The target was a bacterial DUF3764 domain-containing protein.

Target sequence: MSMVVVTAQVDDVAEWEEKFRTHGDLFLKQTISKVDLGSTDEKHVACIFHADDLDAFFEVLGSPESAEAMEGDGVDRESVKVFVIDRRFDP

Starting minibinder sequence: MLTETFIEKTKNFTAELIVTDEGFELTVTGKKENSPEAKFEVRQMIYIAKKAMKRLRKEKKLSQ

Modelled complex:
Amino acid sequence: MSMVVVTAQVDDVAEWEEKFRTHGDLFLKQTISKVDLGSTDEKHVACIFHADDLDAFFEVLGSPESAEAMEGDGVDRESVKVFVIDRRFDP
Amino acid sequence: MLTETFIEKTKNFTAELIVTDEGFELTVTGKKENSPEAKFEVRQMIYIAKKAMKRLRKEKKLSQ
Repeated sequence: MSMVVVTAQVDDVAEWEEKFRTHGDLFLKQTISKVDLGSTDEKHVACIFHADDLDAFFEVLGSPESAEAMEGDGVDRESVKVFVIDRRFDP
Repeated sequence: MLTETFIEKTKNFTAELIVTDEGFELTVTGKKENSPEAKFEVRQMIYIAKKAMKRLRKEKKLSQ
């Protein structure tokens, strides 16, 4: 299982989250089993996606369907940053 | 000629985008340059390039 962090700026956090939570069909195609999410007061959001198949995750993320979903959720697509988590330590 | 450069470098590939008011050039190199992750980055950079070209054309017009 892989973890991928995605950050972005959105038009409105509450509206983004409401719409974001409706994309279960895309999340299933991406092999996502869990999403941790957070936000700031300045319209920045972050998600930790837990996905079983990283190739499927990126194939769907790069699809027109995902682009349409992001735009509909009010995501600024230029702001999107993607981090594949590949290192861990226990303090 | 107005230009903007964008670079995304990961452990698996490097994507470099050069944008002018007349067009853009995107180069992807690395051991996983054809991976789904690299293809996602290409798609993102094409979107960024189109936005940057519009910005550069506006700046050129204002400088005339």

All structures and effects on binding were computed, and none was tested experimentally.

Introduced into the starting minibinder, which served as the first template, K11R+K39R produced no net change in predicted binding. In a binder loop, R11 kept the lysine's salt bridge to target D86 but also lay against the like-charged target R87. New salt bridges joined binder R39 to target E59 and binder E8 to target K81, without evident benefit. Neither substitution was retained.

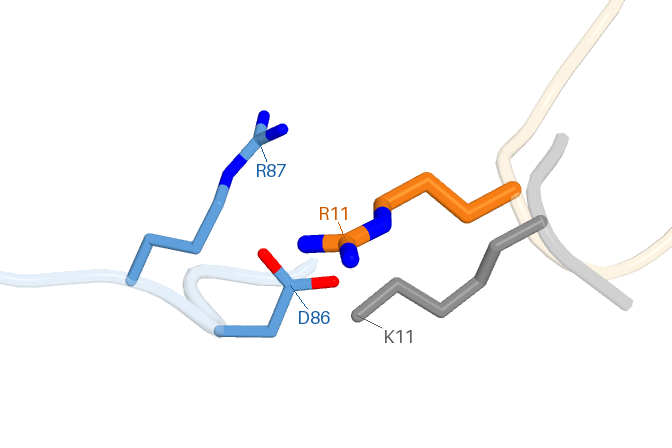
Binder K11R near target D86 and R87, with the old side chain in gray, the new one in orange and target residues in blue. Dashes in these pictures mark polar contacts in a single prediction; only those that persist from model to model count as bonds in the text.

With E41F, in the binder helix, predicted affinity held. The glutamate had made no steady contact, and the phenylalanine only grazed target V82, perhaps burying too little surface to matter. The template was unchanged.

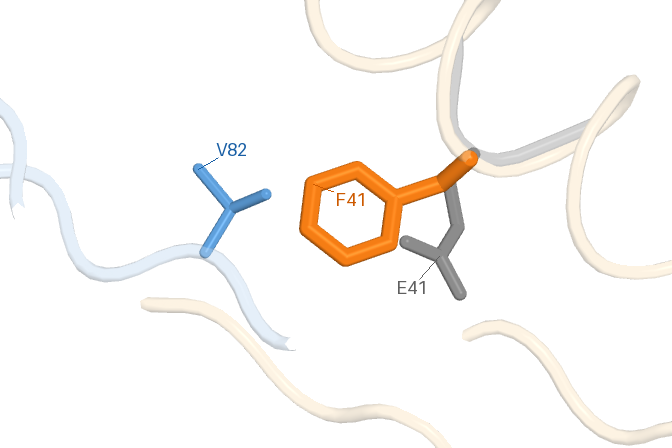
Binder E41F beside target V82.

In silico, the affinity of the E37L+R57K design declined relative to the template. Binder E37 had rested against target F58, whereas binder R57 had no steady partner. The design could not be placed reliably on the target, which left the loss unexplained by contacts, and it was discarded.

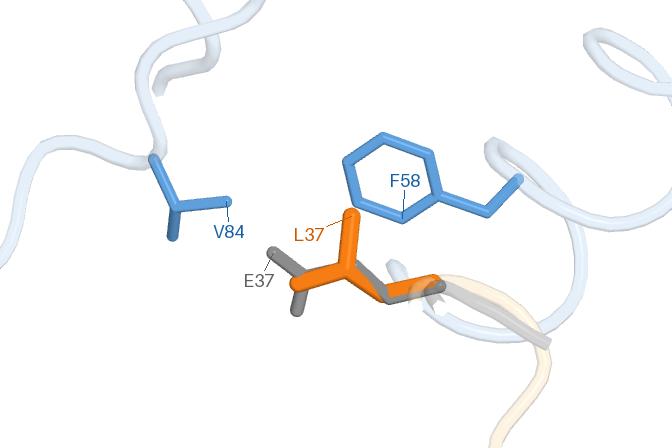
Binder E37L with target F58 and V84.

Introducing P36V+E37W+Q44L produced a large loss in predicted binding. In the template helix, P36 had contacted target D55, F58 and E59, E37 had contacted target F58, and Q44 had hydrogen-bonded to the backbone of target R77. Leucine cannot form that side-chain bond, and tryptophan may have crowded the interface, but the modeled complex was too uncertain to assign a cause. The template was kept.

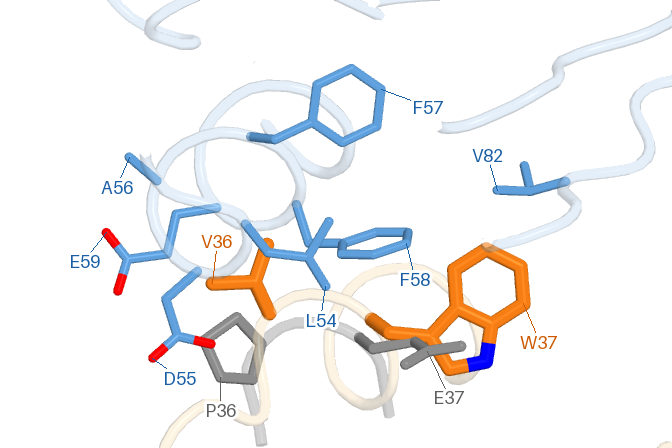
Binder P36V+E37W, superposed on the template's pose, near target D55, F58, E59 and V82.

After L2E+K11R, expected affinity was essentially unchanged. Binder loop position 2 made no steady contact with either side chain. R11 lost the salt bridge to target D86 and approached target R87, while binder E8 paired with target K81 and binder I48 met target E78. These changes may have offset one another, and the design was not adopted.

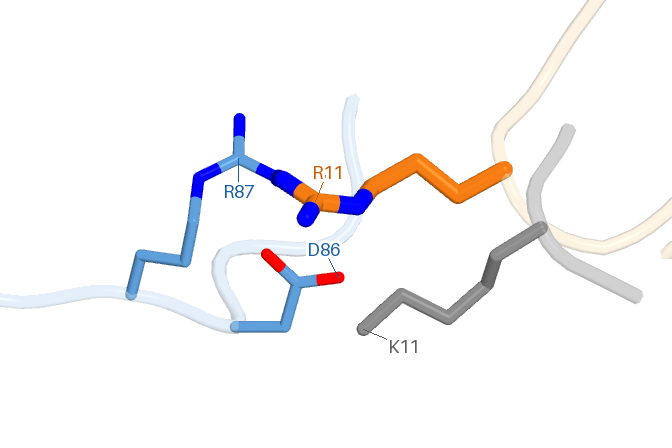
Binder K11R alongside target D86 and R87.

The computed affinity of K11R+I48V was on par with the template, which remained in place. R11 again exchanged the bridge to target D86 for contact with target R87. Binder V48 settled against target E78, which isoleucine had only brushed, with no overall advantage.

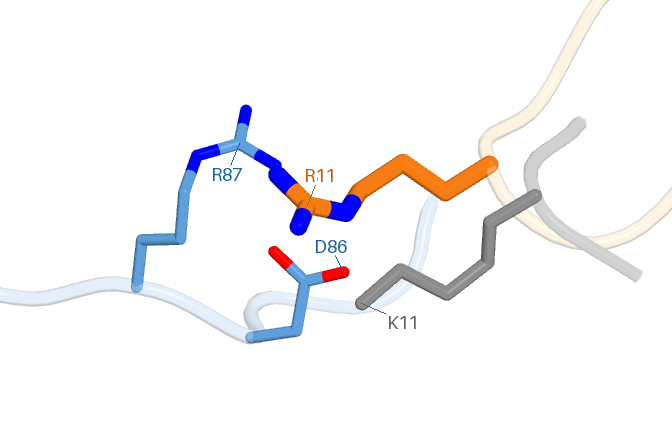
Binder K11R with target D86 and R87.

Introduced into the template, E37M+F40Y+E41F produced a gain in predicted binding. M37 preserved the contact with target F58 and also reached target V84. Y40, like the phenylalanine before it, lay against target F58, L61, G62 and V82, and F41 grazed V82. A flexible, nonpolar methionine plausibly suited this hydrophobic patch better than glutamate. E41F alone had been neutral, but neither of the other substitutions was isolated. This design became the template.

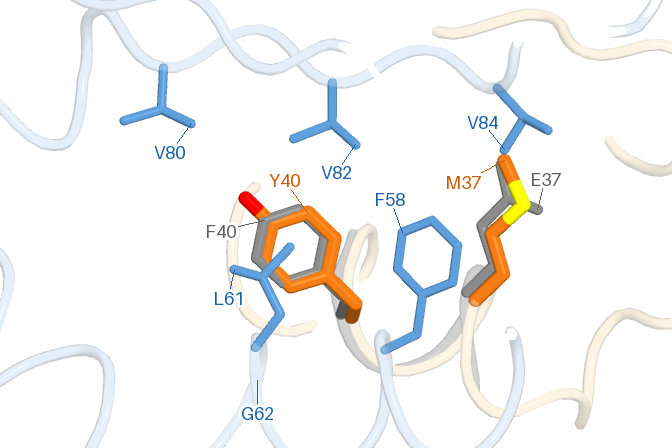
Binder E37M+F40Y among target F58, L61, G62, V82 and V84.

As a result of F41D+R43P, predicted affinity decreased sharply. The replaced residues had made only marginal contacts in the template, F41 with target V82 and R43 with target G62. Proline within the helix probably distorted the backbone, and aspartate placed a charge near a nonpolar surface. No reliable binding mode emerged, and the design was discarded.

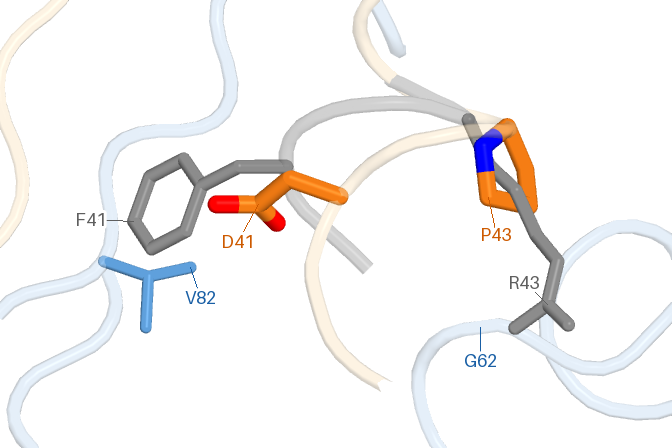
Binder F41D+R43P, superposed on the template's pose, with target G62 and V82.

In silico, the affinity of P36H+Q44W+Y47E fell far below that of the template, which was kept. P36 had contacted target D55 and E59, Q44 had bonded to the target R77 backbone, and Y47 had lain against target R77 and E78. Added bulk at 36 and 44 or an acid near target E78 could have been responsible, but the new placement was uncertain.

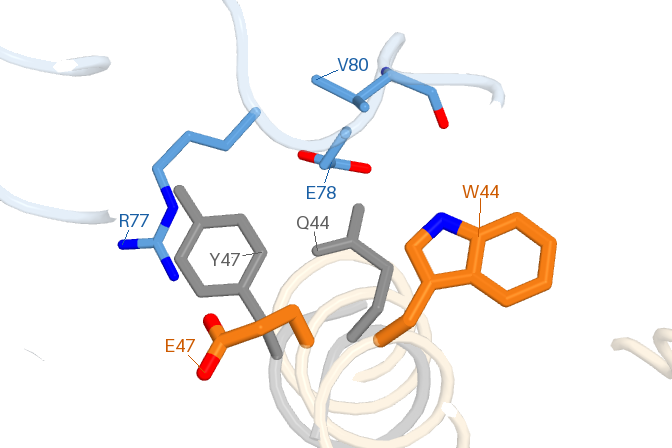
Binder Q44W+Y47E, superposed on the template's pose, with target R77, E78 and V80.

Introducing M37I+F41E produced a loss in modeled binding. I37 still contacted target F58 but no longer reached target V84, and E41 gave up the faint contact with target V82. The result was consistent with a role for methionine's longer reach, although the added charge could also have contributed. Neither substitution was retained.

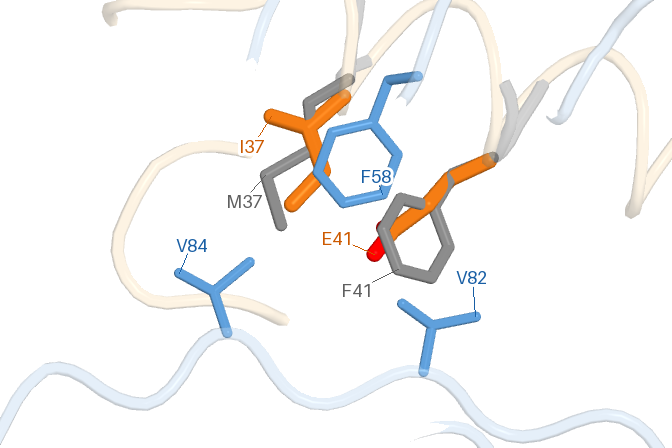
Binder M37I+F41E with target F58, V82 and V84.

With R43S, predicted affinity held. Serine, like arginine, only skimmed target G62, suggesting that the long cationic side chain contributed little in this template. The substitution was not carried forward.

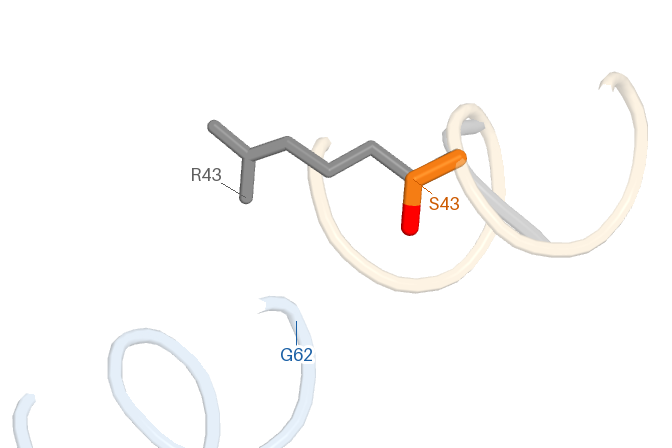
Binder R43S beside target G62.

The computed affinity of the R43F design improved over the template. Where arginine had skimmed target G62, phenylalanine lay against target G62, S63 and A67, and its ring probably covered the surface that these small residues left accessible. Binder E8 also gained a salt bridge to target K81, and binder P36 a contact with target F58. This design became the template.

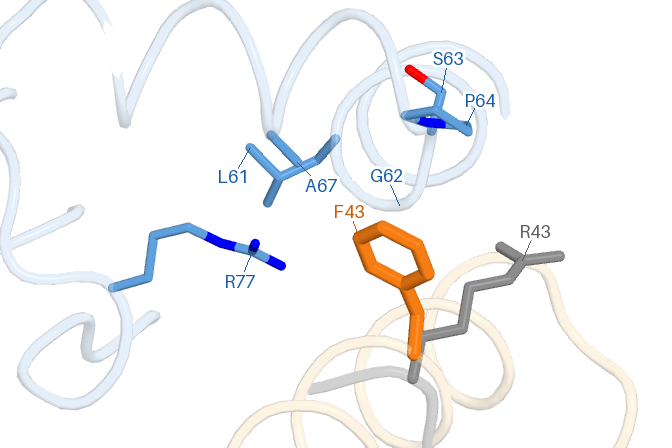
Binder R43F near target G62, S63, P64 and A67.

Introduced into the template, P36Y+Y47Q produced a large loss in predicted binding. A bulky ring replaced the compact proline next to target D55, F58 and E59, while the ring against target R77 and E78 was removed. Either could have disrupted the fit. The complex could not be modeled with confidence, and the design was dropped.

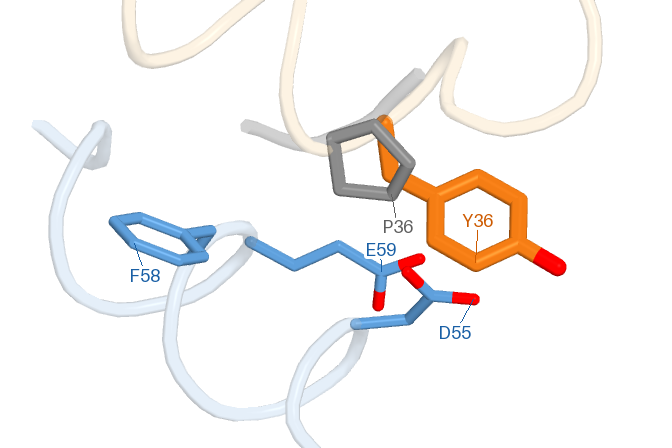
Binder P36Y, superposed on the template's pose, with target D55, F58 and E59.

As a result of P36H+M37K+Q44D, expected affinity decreased greatly. Besides replacing the proline, the design put a charge where methionine had met target F58 and V84, and a short acid where glutamine had bonded to the target R77 backbone. Each was a plausible liability, but no dependable complex was available to distinguish them. The template was unchanged.

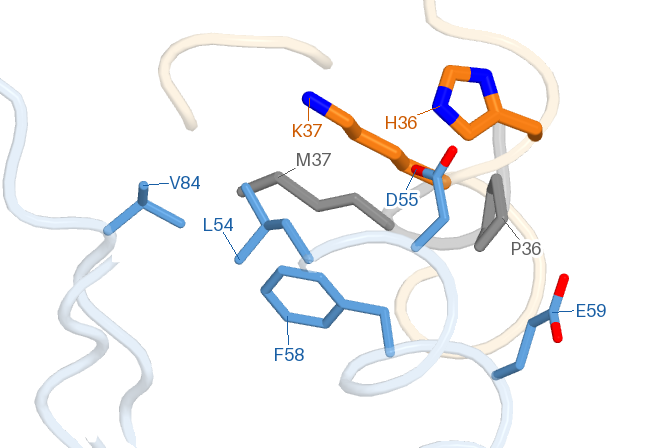
Binder P36H+M37K, superposed on the template's pose, near target D55, F58, E59 and V84.

In silico, the affinity of K11R+F43R+L62E declined relative to the template. Restoring arginine at 43 removed the contacts with target S63 and A67 and weakened that with G62. Binder P36 also lost target F58, although binder F41 gained contact with target V82. Since R11 kept the lysine's partners and binder position 62 had none, the reversion was the likeliest cause. The design was discarded.

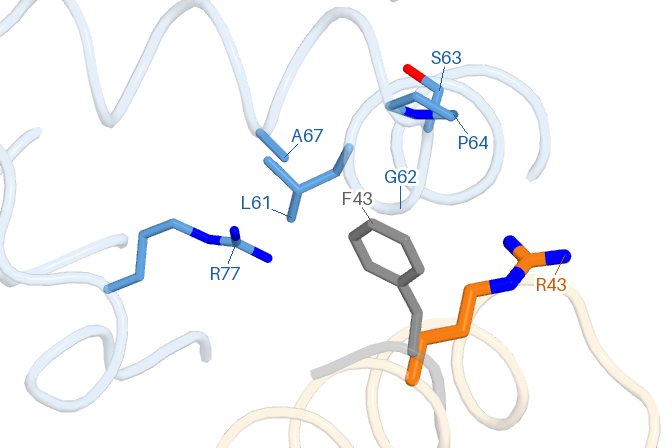
Binder F43R near target G62, S63, P64 and A67.

Introducing F41Y+F43L produced no net change in predicted binding. Y41 brushed target V82, where F41 had lacked a steady contact, and L43 retained target G62 but not S63 or A67. Binder K11 lost its bridge to target D86, and binder Y40 its contact with G62. The contacts did not explain this tolerance, though nonpolar character at 43 may have mattered more than the ring itself. The template was kept.

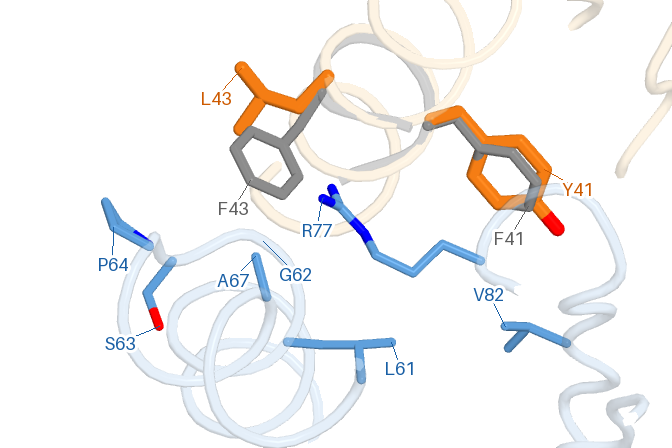
Binder F41Y+F43L near target G62, S63, A67 and V82.

After K11G+Y47L+R55S, predicted affinity decreased steeply. The substitutions removed the side chains that formed salt bridges from binder K11 to target D86 and from binder R55 to target E78, along with the tyrosine against target R77 and E78. The binder's placement became uncertain, and the individual effects could not be separated. None was retained.

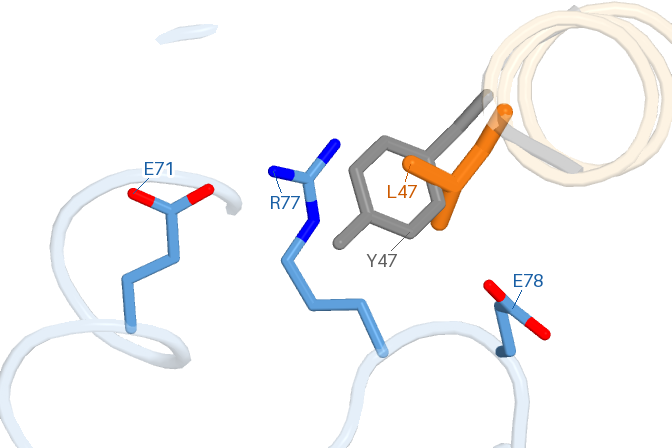
Binder Y47L with target E71, R77 and E78.

The computed affinity of Y47F+K51D dropped far below that of the template. F47 still lay against target R77 and E78 but lacked the hydroxyl. D51 kept the lysine's contact with target E78 while setting like charges side by side, and binder P36 lost target F58. Repulsion was a plausible cause, although a role for the hydroxyl could not be excluded. The design was dropped.

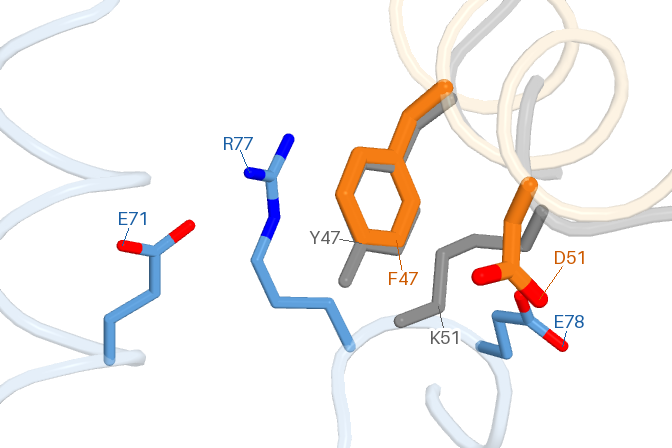
Binder Y47F+K51D with target E71, R77 and E78.

Introduced into the template, I46E+K50E produced a gain in predicted binding. Neither helix position made steady contact with the target before or after, and binder P36 lost its contact with target F58, so the contacts did not explain the gain. An indirect effect on the helix or on its charge distribution was possible. Both substitutions were retained.

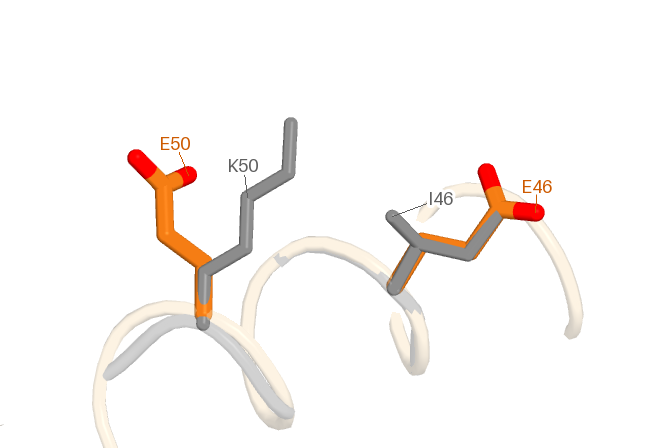
Binder I46E+K50E, with no target residue near enough to be drawn.

The best design overall thus carried E37M+F40Y+E41F+R43F+I46E+K50E. Its interface was modeled with confidence, and its predicted binding was far better than that of the starting minibinder.

Final sequence: MLTETFIEKTKNFTAELIVTDEGFELTVTGKKENSPMAKYFVFQMEYIAEKAMKRLRKEKKLSQ

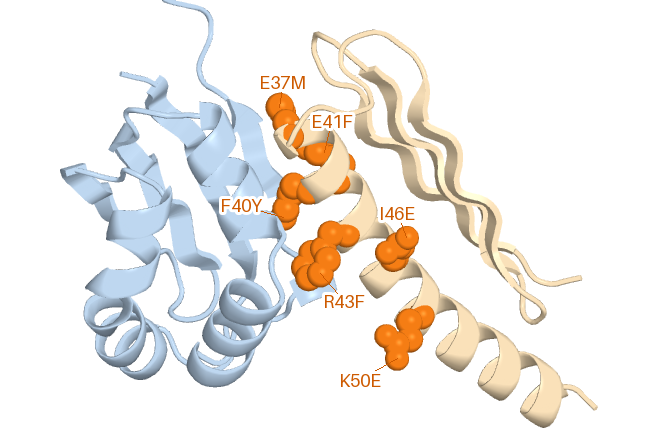
The final complex, with the target in pale blue, the binder in pale orange and side chains that differ from the start as orange spheres.

Taken together, the predictions favored a binder helix presenting nonpolar and aromatic side chains to the target patch formed by F58, L61, G62, V82 and V84. Methionine at 37 and tyrosine at 40 filled this role, flanked by a compact proline at 36 against target D55 and E59. At binder position 43, facing target G62, S63 and A67, phenylalanine was preferred to arginine, and leucine was tolerated alongside F41Y. Position 41 appeared peripheral.

Farther along the helix, the favored binder kept Q44 for its hydrogen bond to the target R77 backbone, Y47 against target R77 and E78, and the basic K51 and R55 next to target E78. Glutamates at 46 and 50 were favored as a pair without steady target contact. Salt bridges from binder E8 and K11 to target K81 and D86 completed the interface, although both came and went with little predicted effect. The predictions argued against bulky rings at 36, lysine or branched aliphatic residues at 37, proline at 43, replacement of Q44 or Y47, and an acid at 51, with the caveat that each was examined only in combination with other substitutions.